Notebook: redesigning a nanobody against a PemK/MazF family toxin

This site poses a mixed chemical problem. Nonpolar side chains from strands and loops lie among several positively charged ones, so a binder has to cover greasy surface while giving lysines and arginines suitable partners. The target is a type II toxin-antitoxin system toxin of the PemK/MazF family, from the Terrabacteria group; the binder is a nanobody. The structures and binding outcomes below were all computed, not measured.

Target sequence: MKPSDIVLIRFPQADLKSGKLRPALIIAISPSRHRDLLLALISSRLHQATLGFDKIINTSDSDYITTGLKVASLIRLGRLTSVESSVINARLANISPERLIRIKNLLINWLRK
Starting nanobody: QVQLQESGGGLVQAGGSLRLSCAASGSTENVNLYGWYRQAPGKQRELLASINKGGSTSYADSVKDRFTISRDNAKNTVYLQINSLKPEDTAVYYCNSVFLLPDGDVDEYWGQGTQVTVSS

Co-folded model of the target and the binder:
Amino acid sequence: MKPSDIVLIRFPQADLKSGKLRPALIIAISPSRHRDLLLALISSRLHQATLGFDKIINTSDSDYITTGLKVASLIRLGRLTSVESSVINARLANISPERLIRIKNLLINWLRK
Amino acid sequence: QVQLQESGGGLVQAGGSLRLSCAASGSTENVNLYGWYRQAPGKQRELLASINKGGSTSYADSVKDRFTISRDNAKNTVYLQINSLKPEDTAVYYCNSVFLLPDGDVDEYWGQGTQVTVSS
């Protein structure tokens, strides 16, 4: 698992039963010995985007095919979560390194405010 | 809709090898990911290996030096080569297929499983 990977993750339901698989982007790996993964969820609900912050992967983008996504999708940069790698069910695909850099720059700029 | 049938399991001595097969039928052209899982009695089902539509593979750290996932698109079959088997590899092995739906949901389909038993 590496930054830029699109993975499938099961979020626990409130009752801790098996959750549904959801696509997510690995943004970073914690330097701690646990090596937790910082994830951004991926959604097809583009109307939920925070303009200028959340990142949309369009079907016309050069790296779209490598993502394995079926529709234009939203990377929820305002809804980050940290998880152990054990909750990752599969690696689906990846975004381009250039897109990961742009995403990281958006997050860095946000954190500097 | 996809149907998956695993085969190739059985009894094997420690240090041995098996090749598991997962024959896929139905609407296989749109499968985004195939995966191999296992579940030992009393344990949670764990992901071992996956292969995406572009042929890229991923492995759990516990098996990455011993297990190899591959596919034959002409036969619609996904394989798991399992080498250097240990008694702790004893489990039911499952094949899984994953589809991303247009609304961002995920469909999964599972096979019935094949038993692998490793004797010491």

Residues are numbered sequentially along each chain, not by an antibody scheme. On the target, the nonpolar part of the site includes Leu8, Leu21, Pro23, Ile42, Leu69, Val71, Ala90 and Leu92, and the basic part includes Arg10, Lys20, Lys70 and Arg91. The starting nanobody was the first incumbent. Its modelled placement on the target was too uncertain for any contact to be read. Each mutant was compared with the incumbent of the moment and replaced it only if it ranked higher.

1. The first mutant combined D103S and E108F, both in the binder's CDR3. It ranked lower than the incumbent, which stayed. Neither version had a dependable pose, so no contact accounts for the drop. Both swaps removed an acid, and losing negative charge opposite a basic site may have hurt, though the pair cannot show which position mattered.

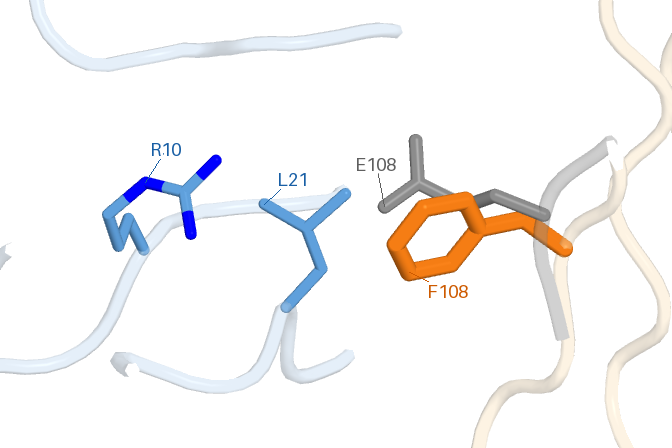
Close-up of E108F, with the old side chain in gray, the new one in orange, and the target's Arg10 and Leu21 in blue. Throughout, dashed lines are the polar contacts of just the one model drawn; only those that persist from model to model count as bonds in the text.

2. The next mutant paired L33S in CDR1 with V106M in CDR3. It was inferior by the score, and the incumbent was kept. The contacts of Leu33 and Val106 were unresolved before and after. Serine is smaller and more polar than leucine, so lost nonpolar cover at position 33 is one plausible cause; the part played by methionine is unknown.

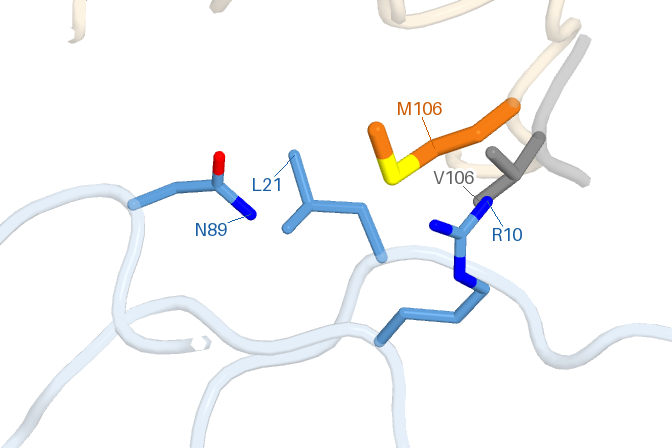
Close-up of V106M, with the old binder laid onto the new pose and the target's Arg10, Leu21 and Asn89 drawn.

3. V98I was a single swap in CDR3. The mutant ranked level with the incumbent, which was not replaced. No reliable contact was available for either side chain. Valine and isoleucine are both nonpolar and branched close to the backbone, which may be why the exchange was neutral in the prediction.

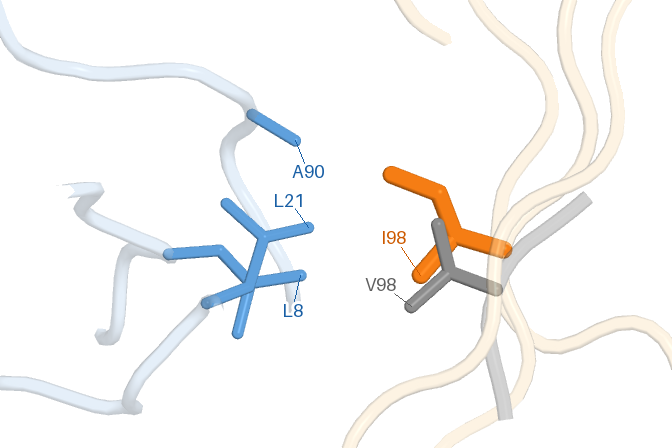
Close-up of V98I, with the target's Leu8, Leu21 and Ala90 drawn.

4. D103K, alone in CDR3, turned an acid into a base. The score hardly moved, and the incumbent remained. With the pose still unsettled, neither Asp103 nor Lys103 could be assigned a partner. Such a full reversal of charge passing without effect suggests that the side chain's charge counts for little at this position.

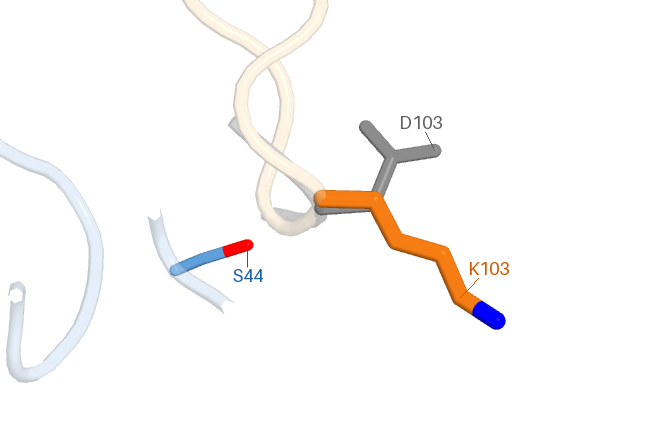
Close-up of D103K, with the target's Ser44 drawn.

5. E108D was made by itself, near the end of CDR3. This mutant was predicted to destabilize the complex, so the incumbent held its place. Contacts were again unreadable on both sides. Aspartate carries the same charge as glutamate on a shorter side chain, so the inference is that reach matters here as well as charge.

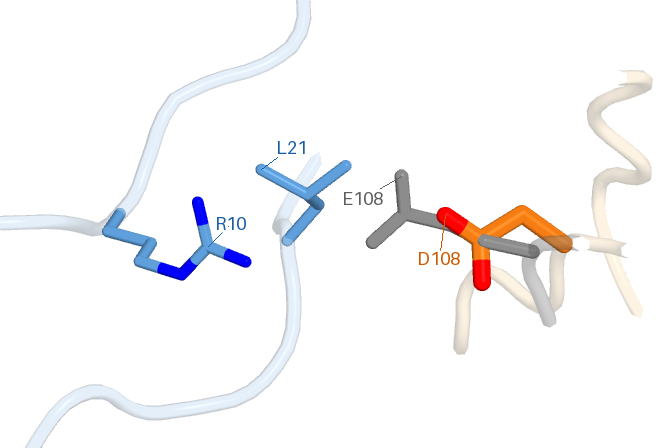
Close-up of E108D, with the target's Arg10 and Leu21 drawn.

6. L100S put a small polar residue in the middle of CDR3. The mutant ranked lower, and the incumbent was retained. The model did not reveal what Leu100 touched, or what Ser100 touched in its place. Since this was a lone swap, the loss belongs to position 100, probably because nonpolar bulk was given up.

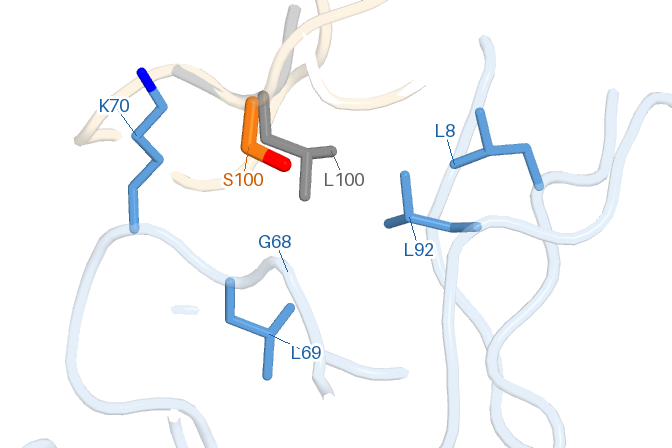
Close-up of L100S, with the target's Leu8, Gly68, Leu69, Lys70 and Leu92 drawn.

7. Two CDR3 valines were changed together, V98L and V106I. By the score the result was inferior, and the incumbent stayed. No trustworthy contacts existed for comparison. Both new residues are nonpolar, so polarity cannot be the reason; the added bulk may have fitted poorly at one position or both.

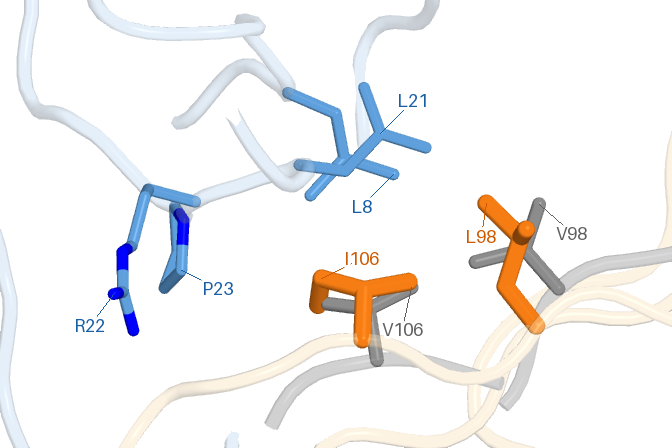
Close-up of V98L and V106I, with the target's Leu8, Leu21, Arg22 and Pro23 drawn.

8. L33E in CDR1 was joined by S58Q in CDR2. The modelled interface deteriorated, leaving the incumbent in place. Its details could not be resolved with either set of side chains. A charged group in place of leucine at position 33 is a likely burden if that spot faces nonpolar surface, but S58Q was never tested apart from it.

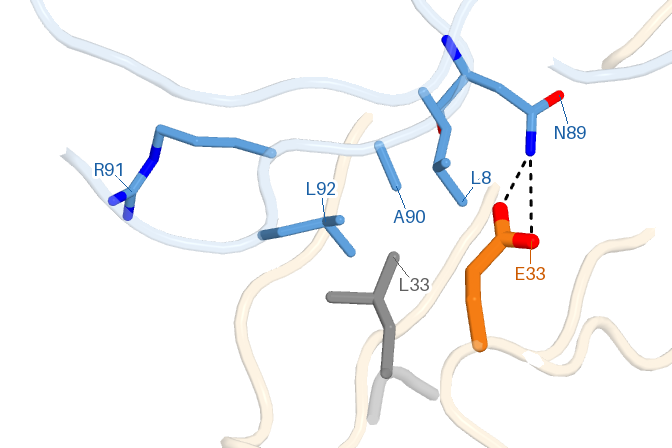
Close-up of L33E, with the target's Leu8, Asn89, Ala90, Arg91 and Leu92 drawn.

9. V98N and L100T, both in CDR3, came as a pair. This mutant ranked below the incumbent, which was carried on. The contacts of both positions remained undefined. Each swap replaced a nonpolar side chain with a polar one, which may have weakened the greasy part of the interface. L100S had already been unfavorable alone, but the share due to V98N is unknown.

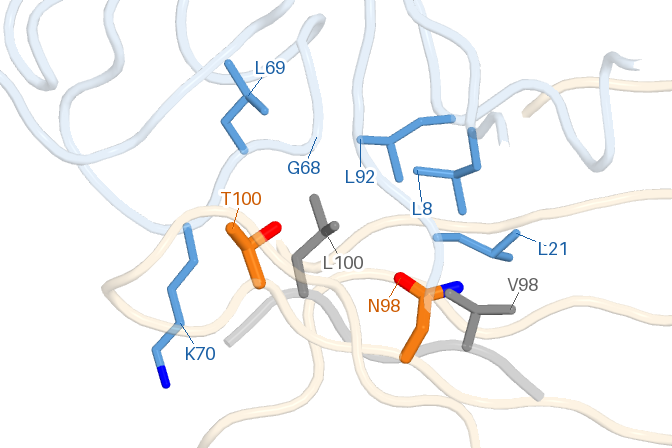
Close-up of V98N and L100T, with the target's Leu8, Leu21, Gly68, Leu69, Lys70 and Leu92 drawn.

10. Two tyrosines were introduced at once, N52Y in CDR2 and V106Y in CDR3. The mutant was predicted to destabilize the complex, and the incumbent was unchanged. There was no firm contact to consult in either model. Tyrosine is much larger than asparagine or valine, so crowding is a reasonable guess, without saying at which position.

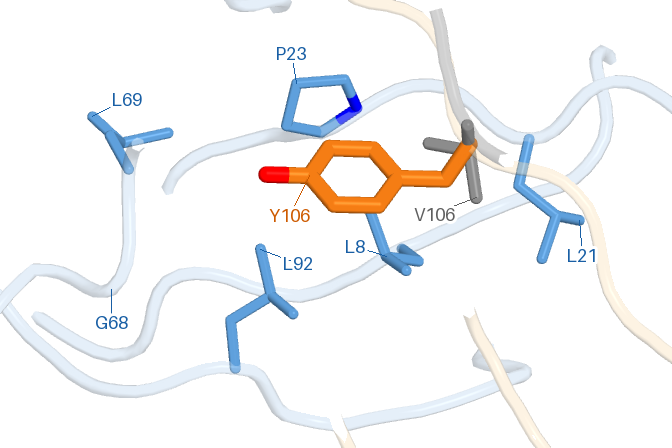
Close-up of V106Y, with the target's Leu8, Leu21, Pro23, Gly68, Leu69 and Leu92 drawn.

11. L100A cut the same CDR3 leucine back to a methyl group. It ranked lower than the incumbent, which stayed. Neither residue's contacts could be trusted. Alanine is nonpolar, as leucine is, but far smaller. Together with L100S, this implies that position 100 needs size and not merely a lack of polarity.

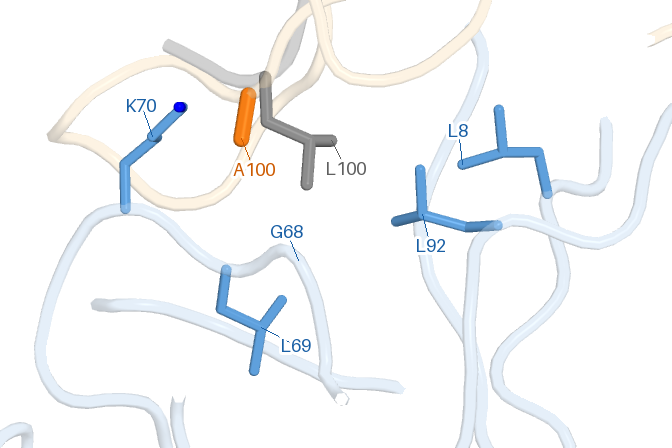
Close-up of L100A, with the target's Leu8, Gly68, Leu69, Lys70 and Leu92 drawn.

12. This mutant joined N32E in CDR1 to P102I in CDR3. It came out even with the incumbent, which was kept. The placement was too uncertain to show whether Glu32 or Ile102 met the target. The two swaps may each have been neutral, or one may have offset the other; the result cannot tell these apart.

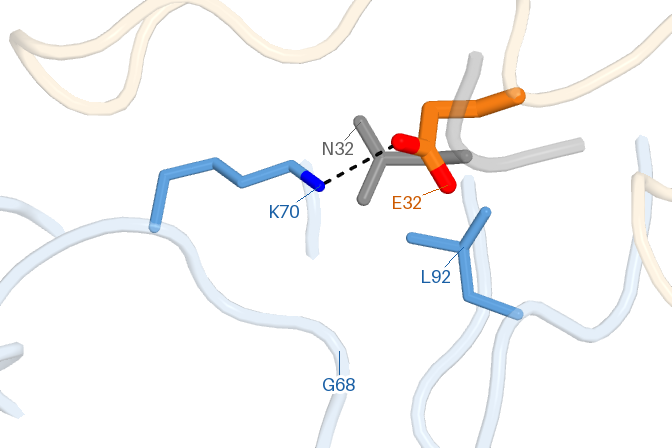
Close-up of N32E, with the target's Gly68, Lys70 and Leu92 drawn.

13. S50D in CDR2 was combined with D105T in CDR3. The mutant was inferior by the score, and the incumbent stood. No contact could be compared with confidence. One swap added an acid and the other removed one, so the net charge was unchanged, and the drop may reflect where the charge sat. The pair does not reveal which position was responsible.

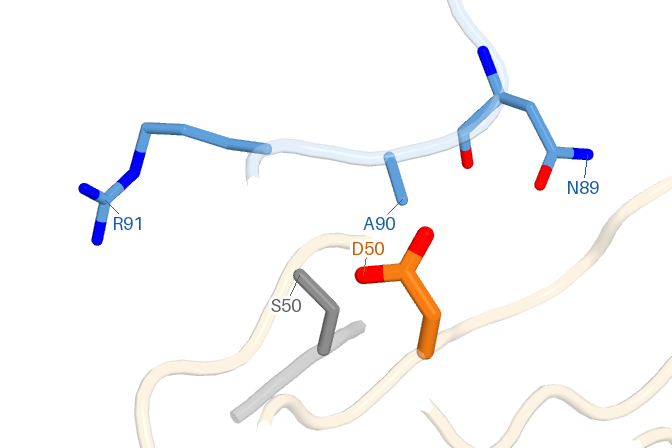
Close-up of S50D, with the target's Asn89, Ala90 and Arg91 drawn.

14. S50T was tried singly in CDR2. It made no appreciable difference to the ranking, so the incumbent remained. The contacts of Ser50 and Thr50 were both unresolved. Threonine keeps serine's hydroxyl and adds only a methyl group, a modest change that the site appears to tolerate.

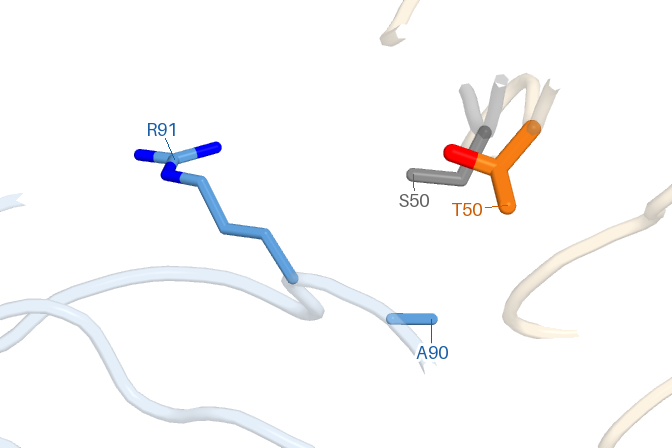
Close-up of S50T, with the target's Ala90 and Arg91 drawn.

15. G104L gave a CDR3 glycine a large nonpolar side chain. The mutant ranked higher and became the new incumbent. The starting design had offered no readable contacts, but this model was settled enough to show Leu104 lying against the target's Pro23, Ile42, Ser43, Ser44 and Val71. Glycine has no side chain with which to cover such a surface, so the added nonpolar contact probably explains the gain.

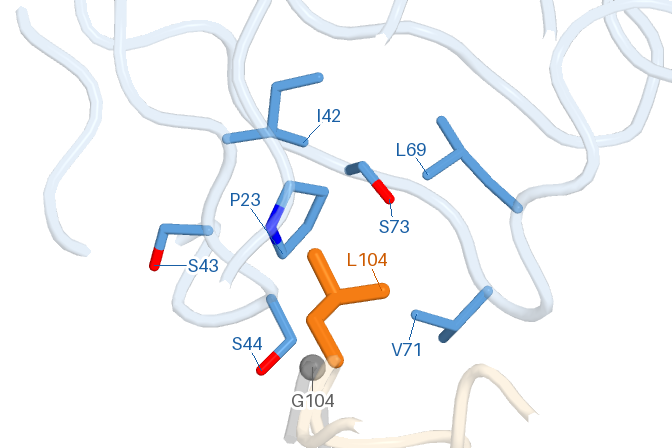
Close-up of G104L, with the target's Pro23, Ile42, Ser43, Ser44, Leu69, Val71 and Ser73 drawn.

16. On the G104L background, the neighboring CDR3 swaps D105S and V106T were made together. The modelled interface improved, and this mutant took over as incumbent. Asp105 had formed a salt bridge with the target's Lys20, whereas Ser105 only grazed Lys20, Leu21 and Arg22. Val106 had rested against Leu21; Thr106 kept that contact, and its side chain added a hydrogen bond to Leu21's backbone. Elsewhere, the binder's Leu100 gained contact with Lys70. The new hydrogen bond may have outweighed the lost salt bridge, but the two swaps were not separated.

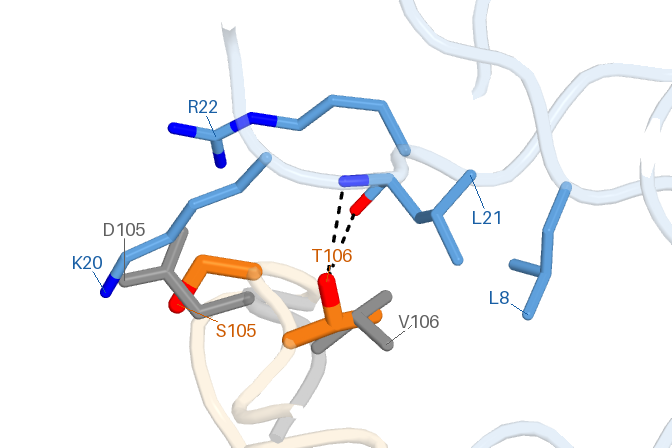
Close-up of D105S and V106T, with the target's Leu8, Lys20, Leu21 and Arg22 drawn.

17. Starting from that incumbent, N32D in CDR1 was combined with P102S in CDR3. The mutant ranked far higher and became the incumbent. Asn32 had made only marginal contact with the target's Gly68, Lys70 and Leu92, while Asp32 formed a salt bridge with Lys70. Position 102 stayed at the fringe, near Ser44, Lys70 and Val71, with either residue. The binder's framework Tyr37 also gained a hydrogen bond to Arg10. Pairing an acid with Lys70 is the likeliest source of the gain, though P102S cannot be ruled out as a contributor.

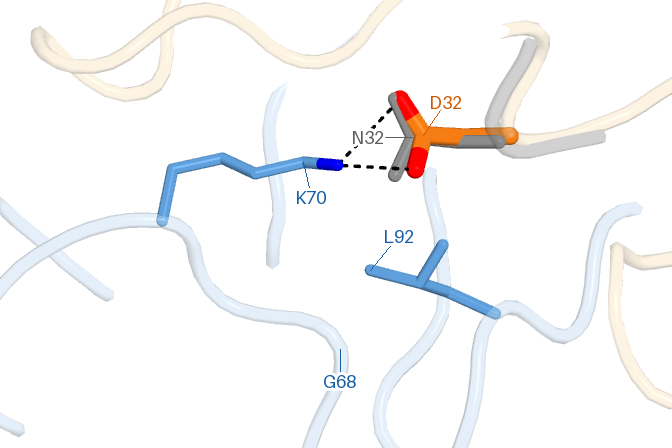
Close-up of N32D, with the target's Gly68, Lys70 and Leu92 drawn.

The best design overall was this last incumbent, which carried N32D, P102S, G104L, D105S and V106T. It ranked far above the starting nanobody, and its modelled interface was well defined. Whether it binds in reality is unknown.

Final nanobody: QVQLQESGGGLVQAGGSLRLSCAASGSTENVDLYGWYRQAPGKQRELLASINKGGSTSYADSVKDRFTISRDNAKNTVYLQINSLKPEDTAVYYCNSVFLLSDLSTDEYWGQGTQVTVSS

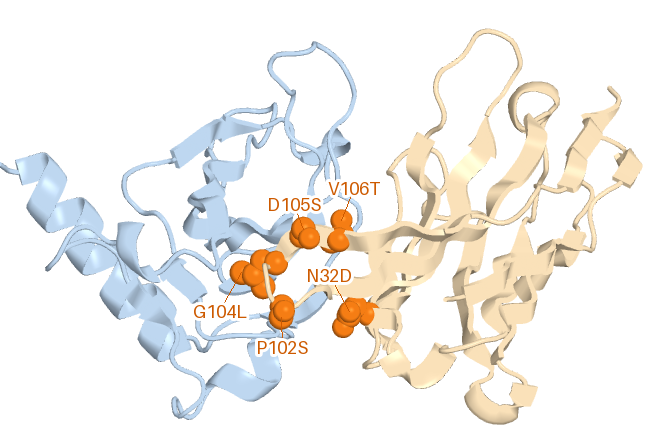
The whole final complex, with the target in pale blue, the binder in pale orange, and the side chains that differ from the start shown as orange spheres.

What this target wants, so far as the predictions go, is a nonpolar core from CDR3 with well-placed polar and acidic groups around it. The binder's Leu104 and Leu100 made up much of that core. Leu104 covered Pro23, Ile42, Leu69 and Val71, along with Ser43 and Ser44, and its arrival by itself raised the ranking. Leu100 lay against Pro23, Leu69 and Lys70; serine and alanine each ranked lower there alone, as did threonine alongside V98N. The predictions therefore favored a large nonpolar side chain at both positions.

Val98, against Leu21, tolerated isoleucine, while leucine and asparagine appeared only in pairs that ranked lower. Leu33 met Ala90, and both polar replacements, also tested in pairs, were unfavorable. Keeping these two residues nonpolar is the safer choice. At position 106, threonine belonged to a favorable pair, while methionine, isoleucine and tyrosine all came in unfavorable ones. A compact side chain that can both touch Leu21 and hydrogen-bond to its backbone seems to suit the spot.

Acids seemed to help where they met a suitable base. Glu108 formed a salt bridge with Arg10 and also touched Leu21; shortening it to aspartate was unfavorable. Asp32 reached Lys70, but glutamate had brought no gain there when paired with P102I in the starting background, so negative charge alone may not be enough. Nor was every salt bridge essential: the one from Asp105 to Lys20 was lost in a mutant that ranked higher. Asp103 hydrogen-bonded to Ser44 through its own backbone, which fits the neutral result when its side chain became lysine.

In CDR2, small polar side chains looked well suited. Ser50 hydrogen-bonded to the backbone of Asn89 and Asn52 to that of Leu92, while Ser56 hydrogen-bonded to Arg91. Threonine was tolerated at position 50; aspartate there and tyrosine at 52 occurred only in unfavorable pairs. The binder's Lys53 sat close to Lys70, a pairing of like charges that was never tested and remains a possible weak point. Overall, the predictions favor filling the greasy surface with leucines, placing acids within reach of Arg10 and Lys70, and avoiding both trimmed side chains in the core and bulky ones where the fit may be close.